Mutational analysis of a minibinder against an archaeal 4VR domain

The target was an archaeal 4-vinyl reductase (4VR) domain-containing protein.

Target sequence: MFRRFLEAYIDVCNNVVTSSANSVLMFEAGEQAAMDLKTSKIEDIQGEFEKSGMKVAIEVEKKKVRFRIKGLPMRGKECTYCDLLRGFFGGIARKHLDPRYYCKKGAECVPEDEEECIFVAELIG

Starting binder sequence: MDIIEYALREAKRRSKNPISLPLILLDLFAEEYAKDPNIKEEDRLLFRLFYSSFKKVYKRRFLQ

This is the structural model for those sequences.
């Protein structure tokens, strides 16, 4: 049900505002979701995602934060969901670590047997 | 009739202009979720993150 709704909704929105505009909207919605989610520390997102059957591993490095996620309802290089999560993980890094973090690149999804996607927030400047 | 197809038809019927269609569709799907007693608590997180946040951003860009 949820996956079918999202696919239908994304298709409708792409047709109304264009796929490029919807990509930007999804990214901004992800950023908004990060700000609105009640979290005290970056690790708090792990519990929230696990409730939905998704596992998030967080690797904080000197100038990078890697978010490794398994169990996405939609996986793929062209998934509009990647824009939502890109905005979300970038927003989480800015909220809890440093306001200069930004998730510039789309997801890097590992081979199908791992079923994992990686989002990287980088410290800008 | 499929619930997705019903929601699409109803959203088009309620829409005063094309730009409001995505929000009306999103609200209709939220209503169908509220009616379904079998929706698991786990599935509600993703919907709530997406629904609430997208409505704010879309309204801010197109309906303000």
């Amino acid at each position: 049900m949820f996956r079918r709704f999202l696919e239908a909704y994304i298709d409708v929105c792409n047709n109304v505002v264009t796929s490029s505009a919807n990509s930007v909207l999804m990214f901004e919605a992800g950023e908004q979701a990060a700000m609105d989610l009640k979290t005290s520390k970056i690790e708090d997102i792990q519990g929230e995602f696990e409730k939905s059957g998704m596992k998030v591993a967080i690797e904080v490095e000197k100038k990078k934060v890697r978010f490794r996620i398994k169990g996405l309802p939609m996986r793929g290089k062209e998934c509009t969901y990647c824009d939502l999560l890109r905005g979300f993980f970038g927003g989480i890094a800015r909220k809890h670590l440093d306001p200069r973090y930004y998730c510039k690149k789309g997801a890097e999804c590992v081979p199908e047997d791992e079923e994992e996607c990686i989002f990287v927030a980088e410290l800008i400047g | 009739m499929d619930i997705i197809e019903y929601a699409l038809r109803e959203a088009k019927r309620r829409s005063k202009n094309p730009i409001s269609l995505p929000l009306i569709l999103l609200d209709l799907f939220a209503e169908e979720y509220a009616k379904d007693p079998n929706i698991k608590e786990e599935d509600r997180l993703l919907f709530r993150l997406f629904y609430s946040s997208f409505k704010k951003v879309y309204k801010r860009r197109f309906l303000q």

All structures and effects on binding were computed, not measured.

(1) The first candidate carried F29Y/S53D. Binder F29 had touched target F5, while S53 lay against target A29, Q32 and A33, hydrogen-bonding to the A33 backbone. Predicted affinity decreased, and the starting binder remained the parent sequence. Y29 still reached F5, but D53 lost the hydrogen bond and sat near target D36, suggesting charge repulsion.

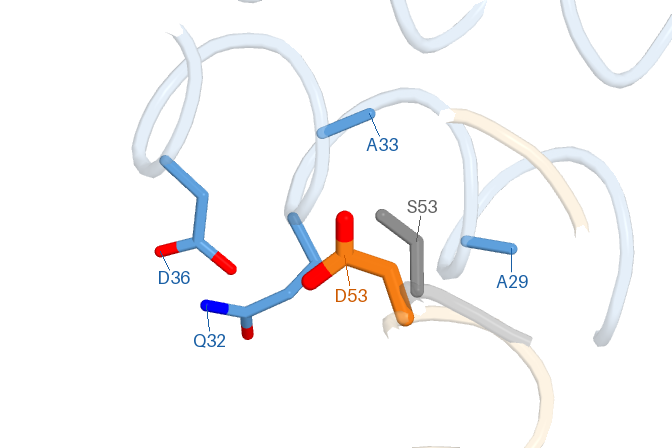
S53D beside target A29, Q32, A33 and D36, with the old side chain gray, the new one orange and target residues blue. These views use one predicted model apiece and draw its polar contacts as dashes; the text counts only contacts that most of the models share.

(2) F54W/V57S altered two helix 3 residues: F54 had contacted target Y9, L25, M26 and A29, and V57 target L25 and E28. Computed binding went down. W54 reached C13 but left M26 and A29, and S57 traded its packing for a hydrogen bond to E28. Either loss of nonpolar contact could have been responsible.

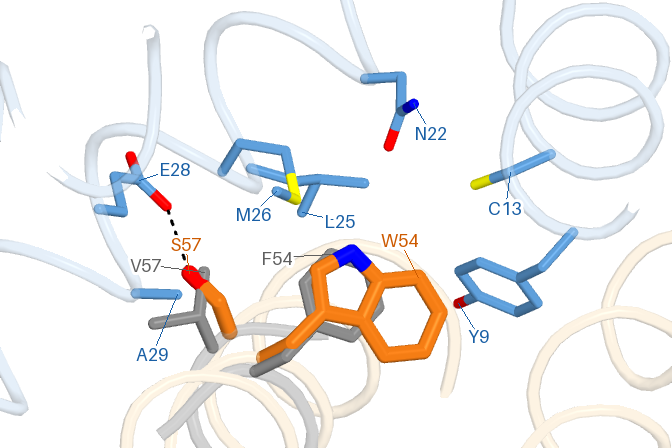
F54W/V57S near target Y9, L25, M26, E28 and A29.

(3) F29M/L46M replaced the phenylalanine facing target F5 and a leucine touching target F2, M54 and P73. The pair was predicted to be tolerated, without benefit, and was not kept. M29 retained F5 and M46 exchanged P73 for Y81, apparently leaving similar hydrophobic coverage.

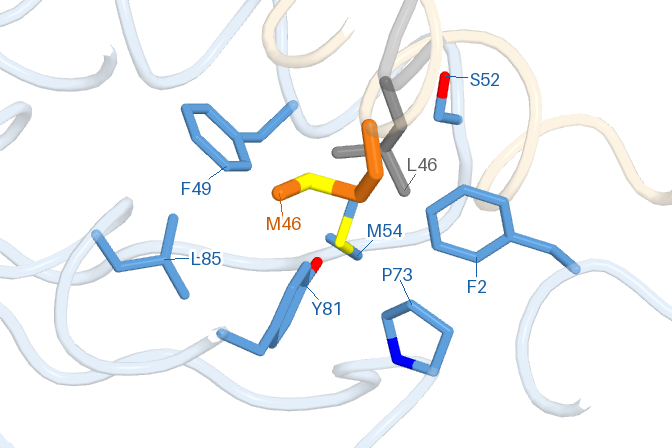
L46M among target F2, M54, P73 and Y81.

(4) P18K/S53P changed a helix 2 proline that grazed target V16 and the serine bonded to the backbone of target A33. Predicted affinity increased, and this candidate became the parent sequence. K18 touched V16 and hydrogen-bonded to the backbone of target N15. P53 packed against target A29, Q32 and A33 without serine's hydrogen bond, so its compact ring may have suited this alanine-rich surface. The two contributions were not separated.

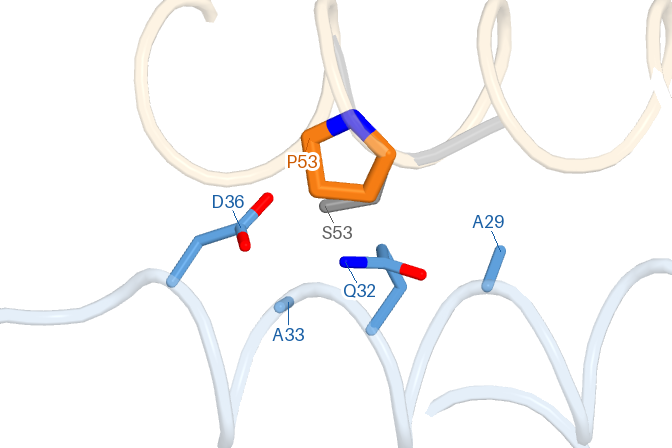
S53P facing target A29, Q32 and A33.

(5) F62M affected a helix 3 residue that had rested on target V17 and L25. The predicted effect was positive, and the mutation was retained. M62 touched only V17, but binder Y58 gained target C13 and binder R60 formed a salt bridge with target E28. The more flexible side chain may have let the helix end settle differently.

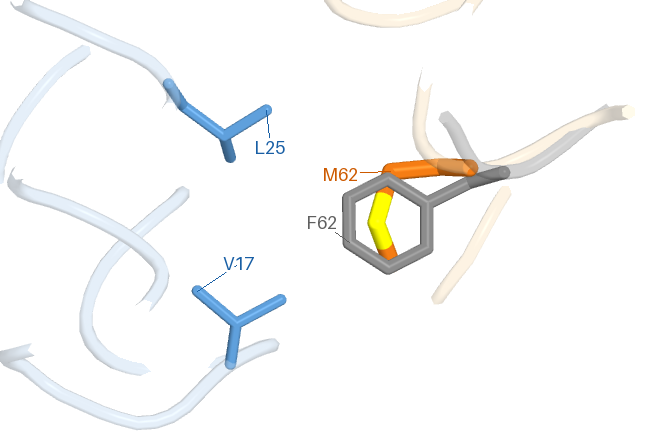
F62M next to target V17 and L25.

(6) P53G removed the ring lying against target A29, Q32 and A33. This candidate was less likely to bind, by the model. Glycine only brushed A29 and Q32, and several contacts elsewhere disappeared. Lost packing and a more flexible backbone were both plausible causes.

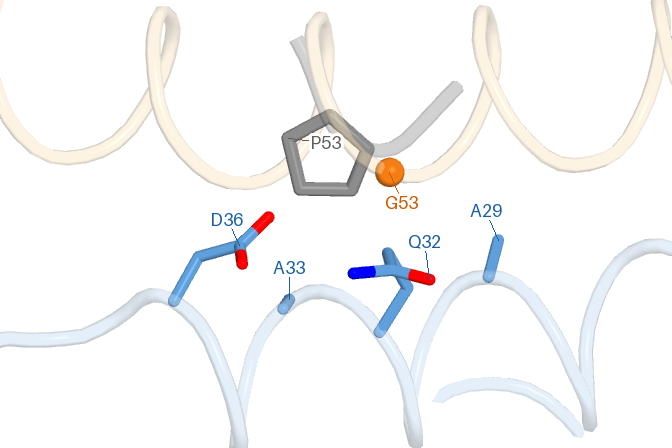
P53G opposite target A29, Q32 and A33.

(7) In L25P/F54L, the replaced leucine had touched target V12, and the phenylalanine target L6, Y9, A29 and L84. Predicted affinity decreased sharply, and the model could not place the binder reliably. A proline inside helix 2 may have disrupted the fold, although the smaller residue at 54 could also have contributed.

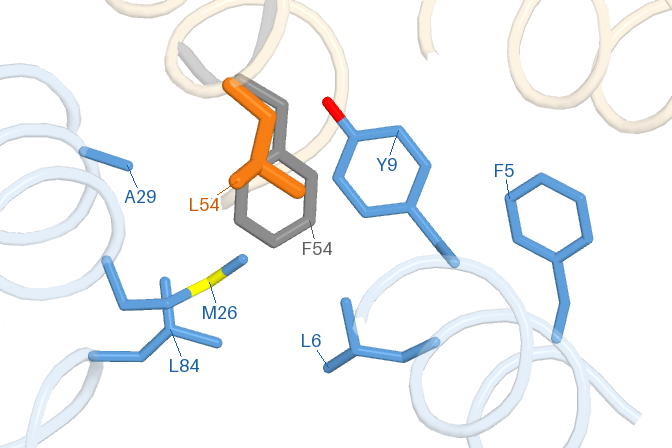
F54L with target L6, Y9, A29 and L84.

(8) D36N/L45F combined a loop position lacking stable target contact with a helix 3 leucine that touched target K51. Computed binding went up, and both mutations entered the parent sequence. N36 made no lasting contact either, whereas F45 spread across target E48, F49, S52 and M54. The larger aromatic surface probably explained the gain, though it was not tested alone.

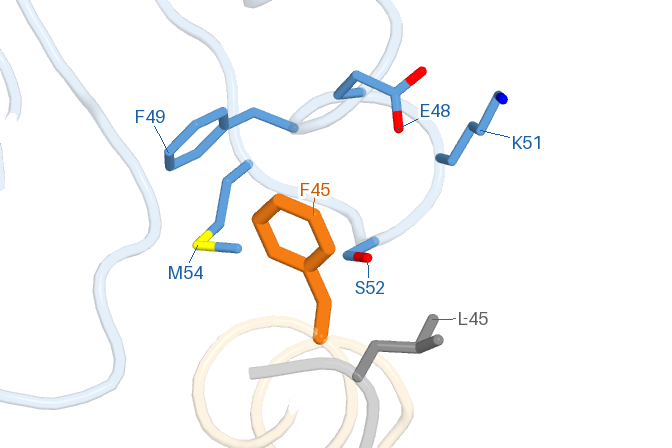
L45F beside target E48, F49, K51, S52 and M54.

(9) P22Y/Y58K replaced a proline nestled among target Y9, V12, C13 and V16, and a tyrosine touching C13. The pair was predicted to be severely damaging. No dependable binding arrangement emerged. Tyrosine may have been too large for the proline's site, and lysine may have brought charge to a nonpolar patch.

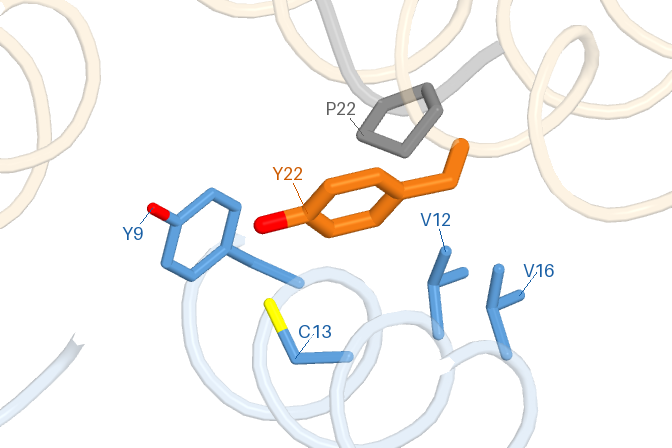
P22Y among target Y9, V12, C13 and V16.

(10) P53S/R61K restored serine opposite target A29, Q32 and A33, and changed an arginine that touched target L25 and paired with E28. The predicted effect was negative. S53 regained its hydrogen bond to A33, and K61 kept both interactions. Contacts therefore did not explain the decline, though it was consistent with a preference for proline at 53.

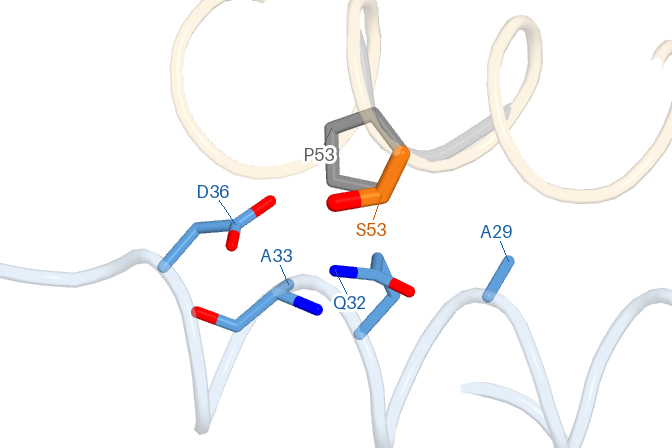
P53S facing target A29, Q32 and A33.

(11) P22M/V57Y enlarged two residues, the proline against target Y9, V12, C13 and V16 and the valine against target L25, E28 and A29. Computed binding went down steeply, leaving the binder's position uncertain. Crowding at either site was plausible. As in candidate 9, a bulkier residue at 22 accompanied a large predicted loss, but again alongside a second mutation.

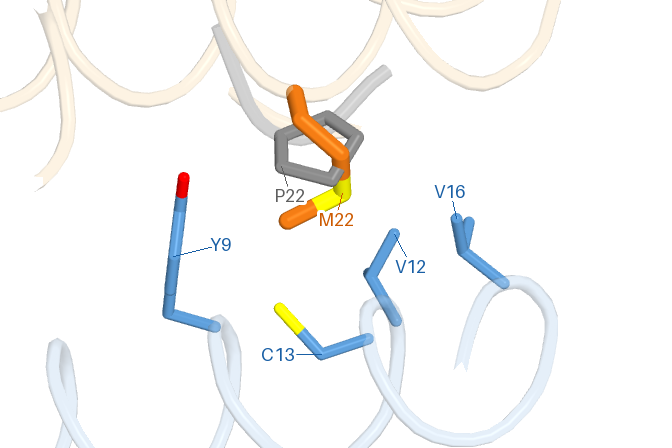
P22M at the site formed by target Y9, V12, C13 and V16.

(12) L21F/F54V changed a leucine touching target V12 and the phenylalanine now surrounded by target F5, L6, Y9, M26, A29 and L84. Predicted affinity was essentially unchanged, and the parent sequence stood. F21 still met V12, while V54 kept only Y9 and A29. Either F54 was less essential than its contacts implied, or F21 compensated.

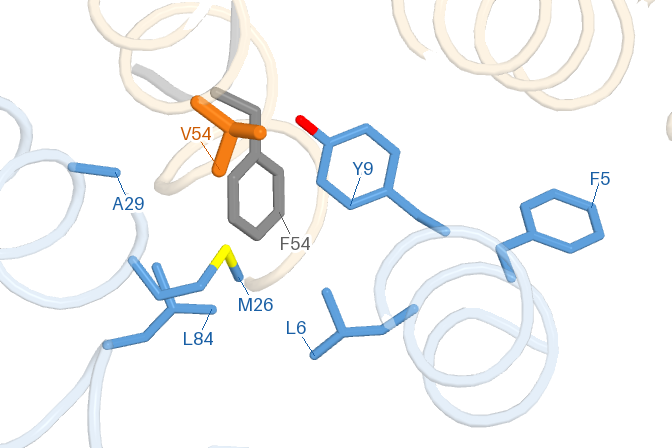
F54V near target F5, L6, Y9, M26, A29 and L84.

(13) K18H/R61I replaced a lysine that by now only skimmed target N15 and V16, and the arginine contacting target L25 and E28. The predicted effect was neutral, and neither mutation was adopted. H18 packed against V16, and I61 kept L25 without the salt bridge to E28. That charge pair thus appeared dispensable, unless H18 offset its loss.

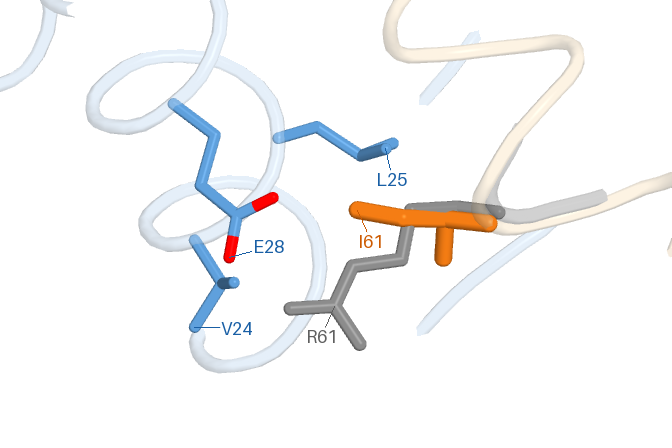
R61I beside target V24, L25 and E28.

(14) L46M was tested alone, at the leucine touching target F2, M54 and P73. Predicted affinity decreased. M46 lost P73 without gaining Y81 as it had in candidate 3, and binder F50 lost target L85. Branched leucine apparently fitted better in this parent sequence.

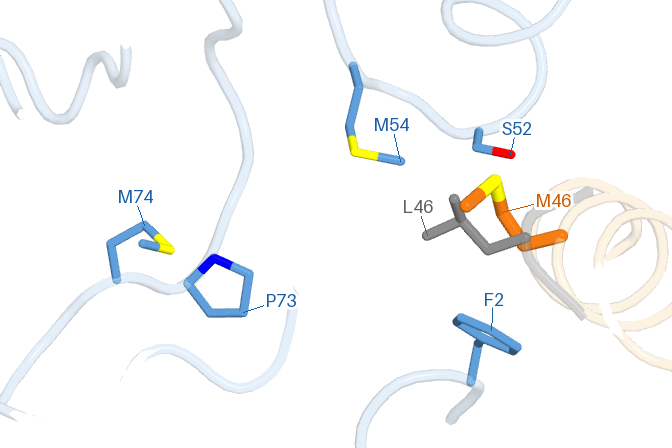
L46M near target F2, M54 and P73.

(15) Y33I/E42M changed a helix 2 tyrosine that touched target M1 and hydrogen-bonded to the F2 backbone, and a helix 3 glutamate lying on target S52 and M54. The pair was predicted to be advantageous and was carried forward. I33 scarcely reached M1, but M42 kept both contacts and added target P73. Replacing a charge with a nonpolar chain on this largely hydrophobic patch probably helped, although I33 may have shared the credit.

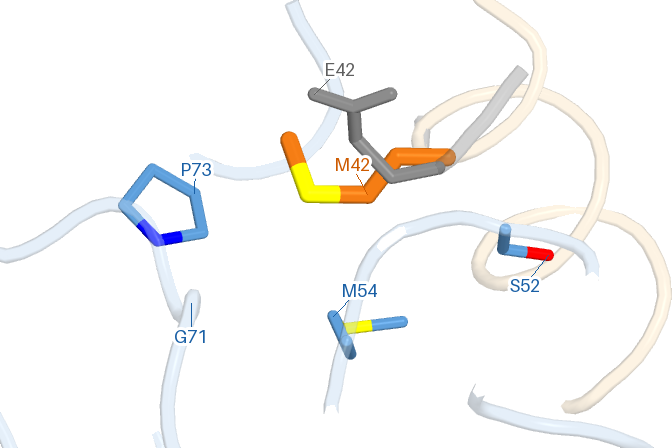
E42M against target S52, M54, G71 and P73.

(16) D2E/F29M lengthened the aspartate paired with target R4 and replaced the ring touching target F5. Computed binding held steady, and the parent sequence was retained. E2 preserved the salt bridge and M29 the packing, suggesting that both were adequate substitutes.

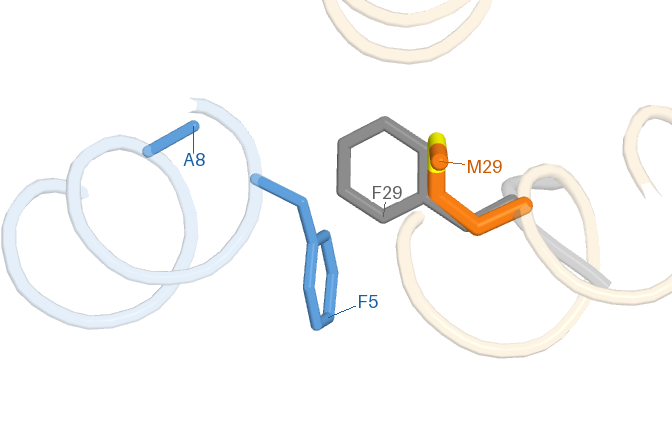
F29M beside target F5 and A8.

(17) F29M alone replaced the same contact with target F5. The candidate was about as likely to bind, by the model, and was not adopted. M29 again touched F5, so this contact did not appear to require an aromatic ring.

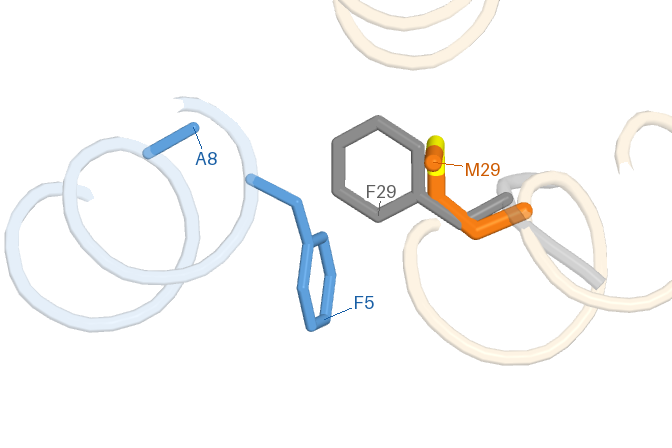
F29M next to target F5 and A8.

The best design was candidate 15, carrying P18K/Y33I/D36N/E42M/L45F/S53P/F62M relative to the start. Its interface was modelled with confidence, and its predicted affinity was far higher than that of the starting binder.

Final binder sequence: MDIIEYALREAKRRSKNKISLPLILLDLFAEEIAKNPNIKEMDRFLFRLFYSPFKKVYKRRMLQ

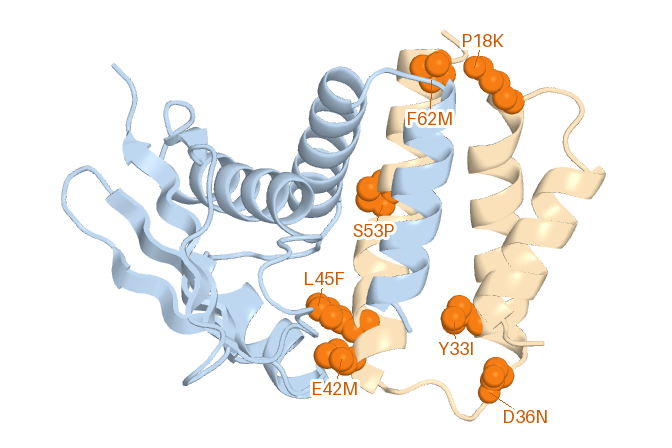
The final complex, with the target pale blue, the binder pale orange and side chains differing from the start as orange spheres.

Overall, the predictions favored a largely hydrophobic interface carried by binder helices 2 and 3. In helix 2, they favored keeping P22 against target Y9, V12, C13 and V16, with nonpolar residues at 21, 25, 26 and 29; phenylalanine and methionine served equally at 29. In helix 3, they favored M42, F45 and L46 around target M54, proline at 53 against target A29, Q32 and A33, compact valine at 57, and methionine at 62 against target V17. Binder F47, F50 and F54 covered the nonpolar surface around target F2, F5 and L84, although valine at 54 was tolerated alongside L21F. Binder D2, K56 and R61 paired with target R4, D36 and E28, respectively, but the last pair appeared optional.

The predictions disfavored glycine at 53 and, in the later parent sequence, methionine at 46. On the weaker evidence of paired mutations, they also argued against bulky residues at 22 or 57, proline at 25, lysine at 58, tryptophan at 54 with serine at 57, and serine or a negative charge at 53.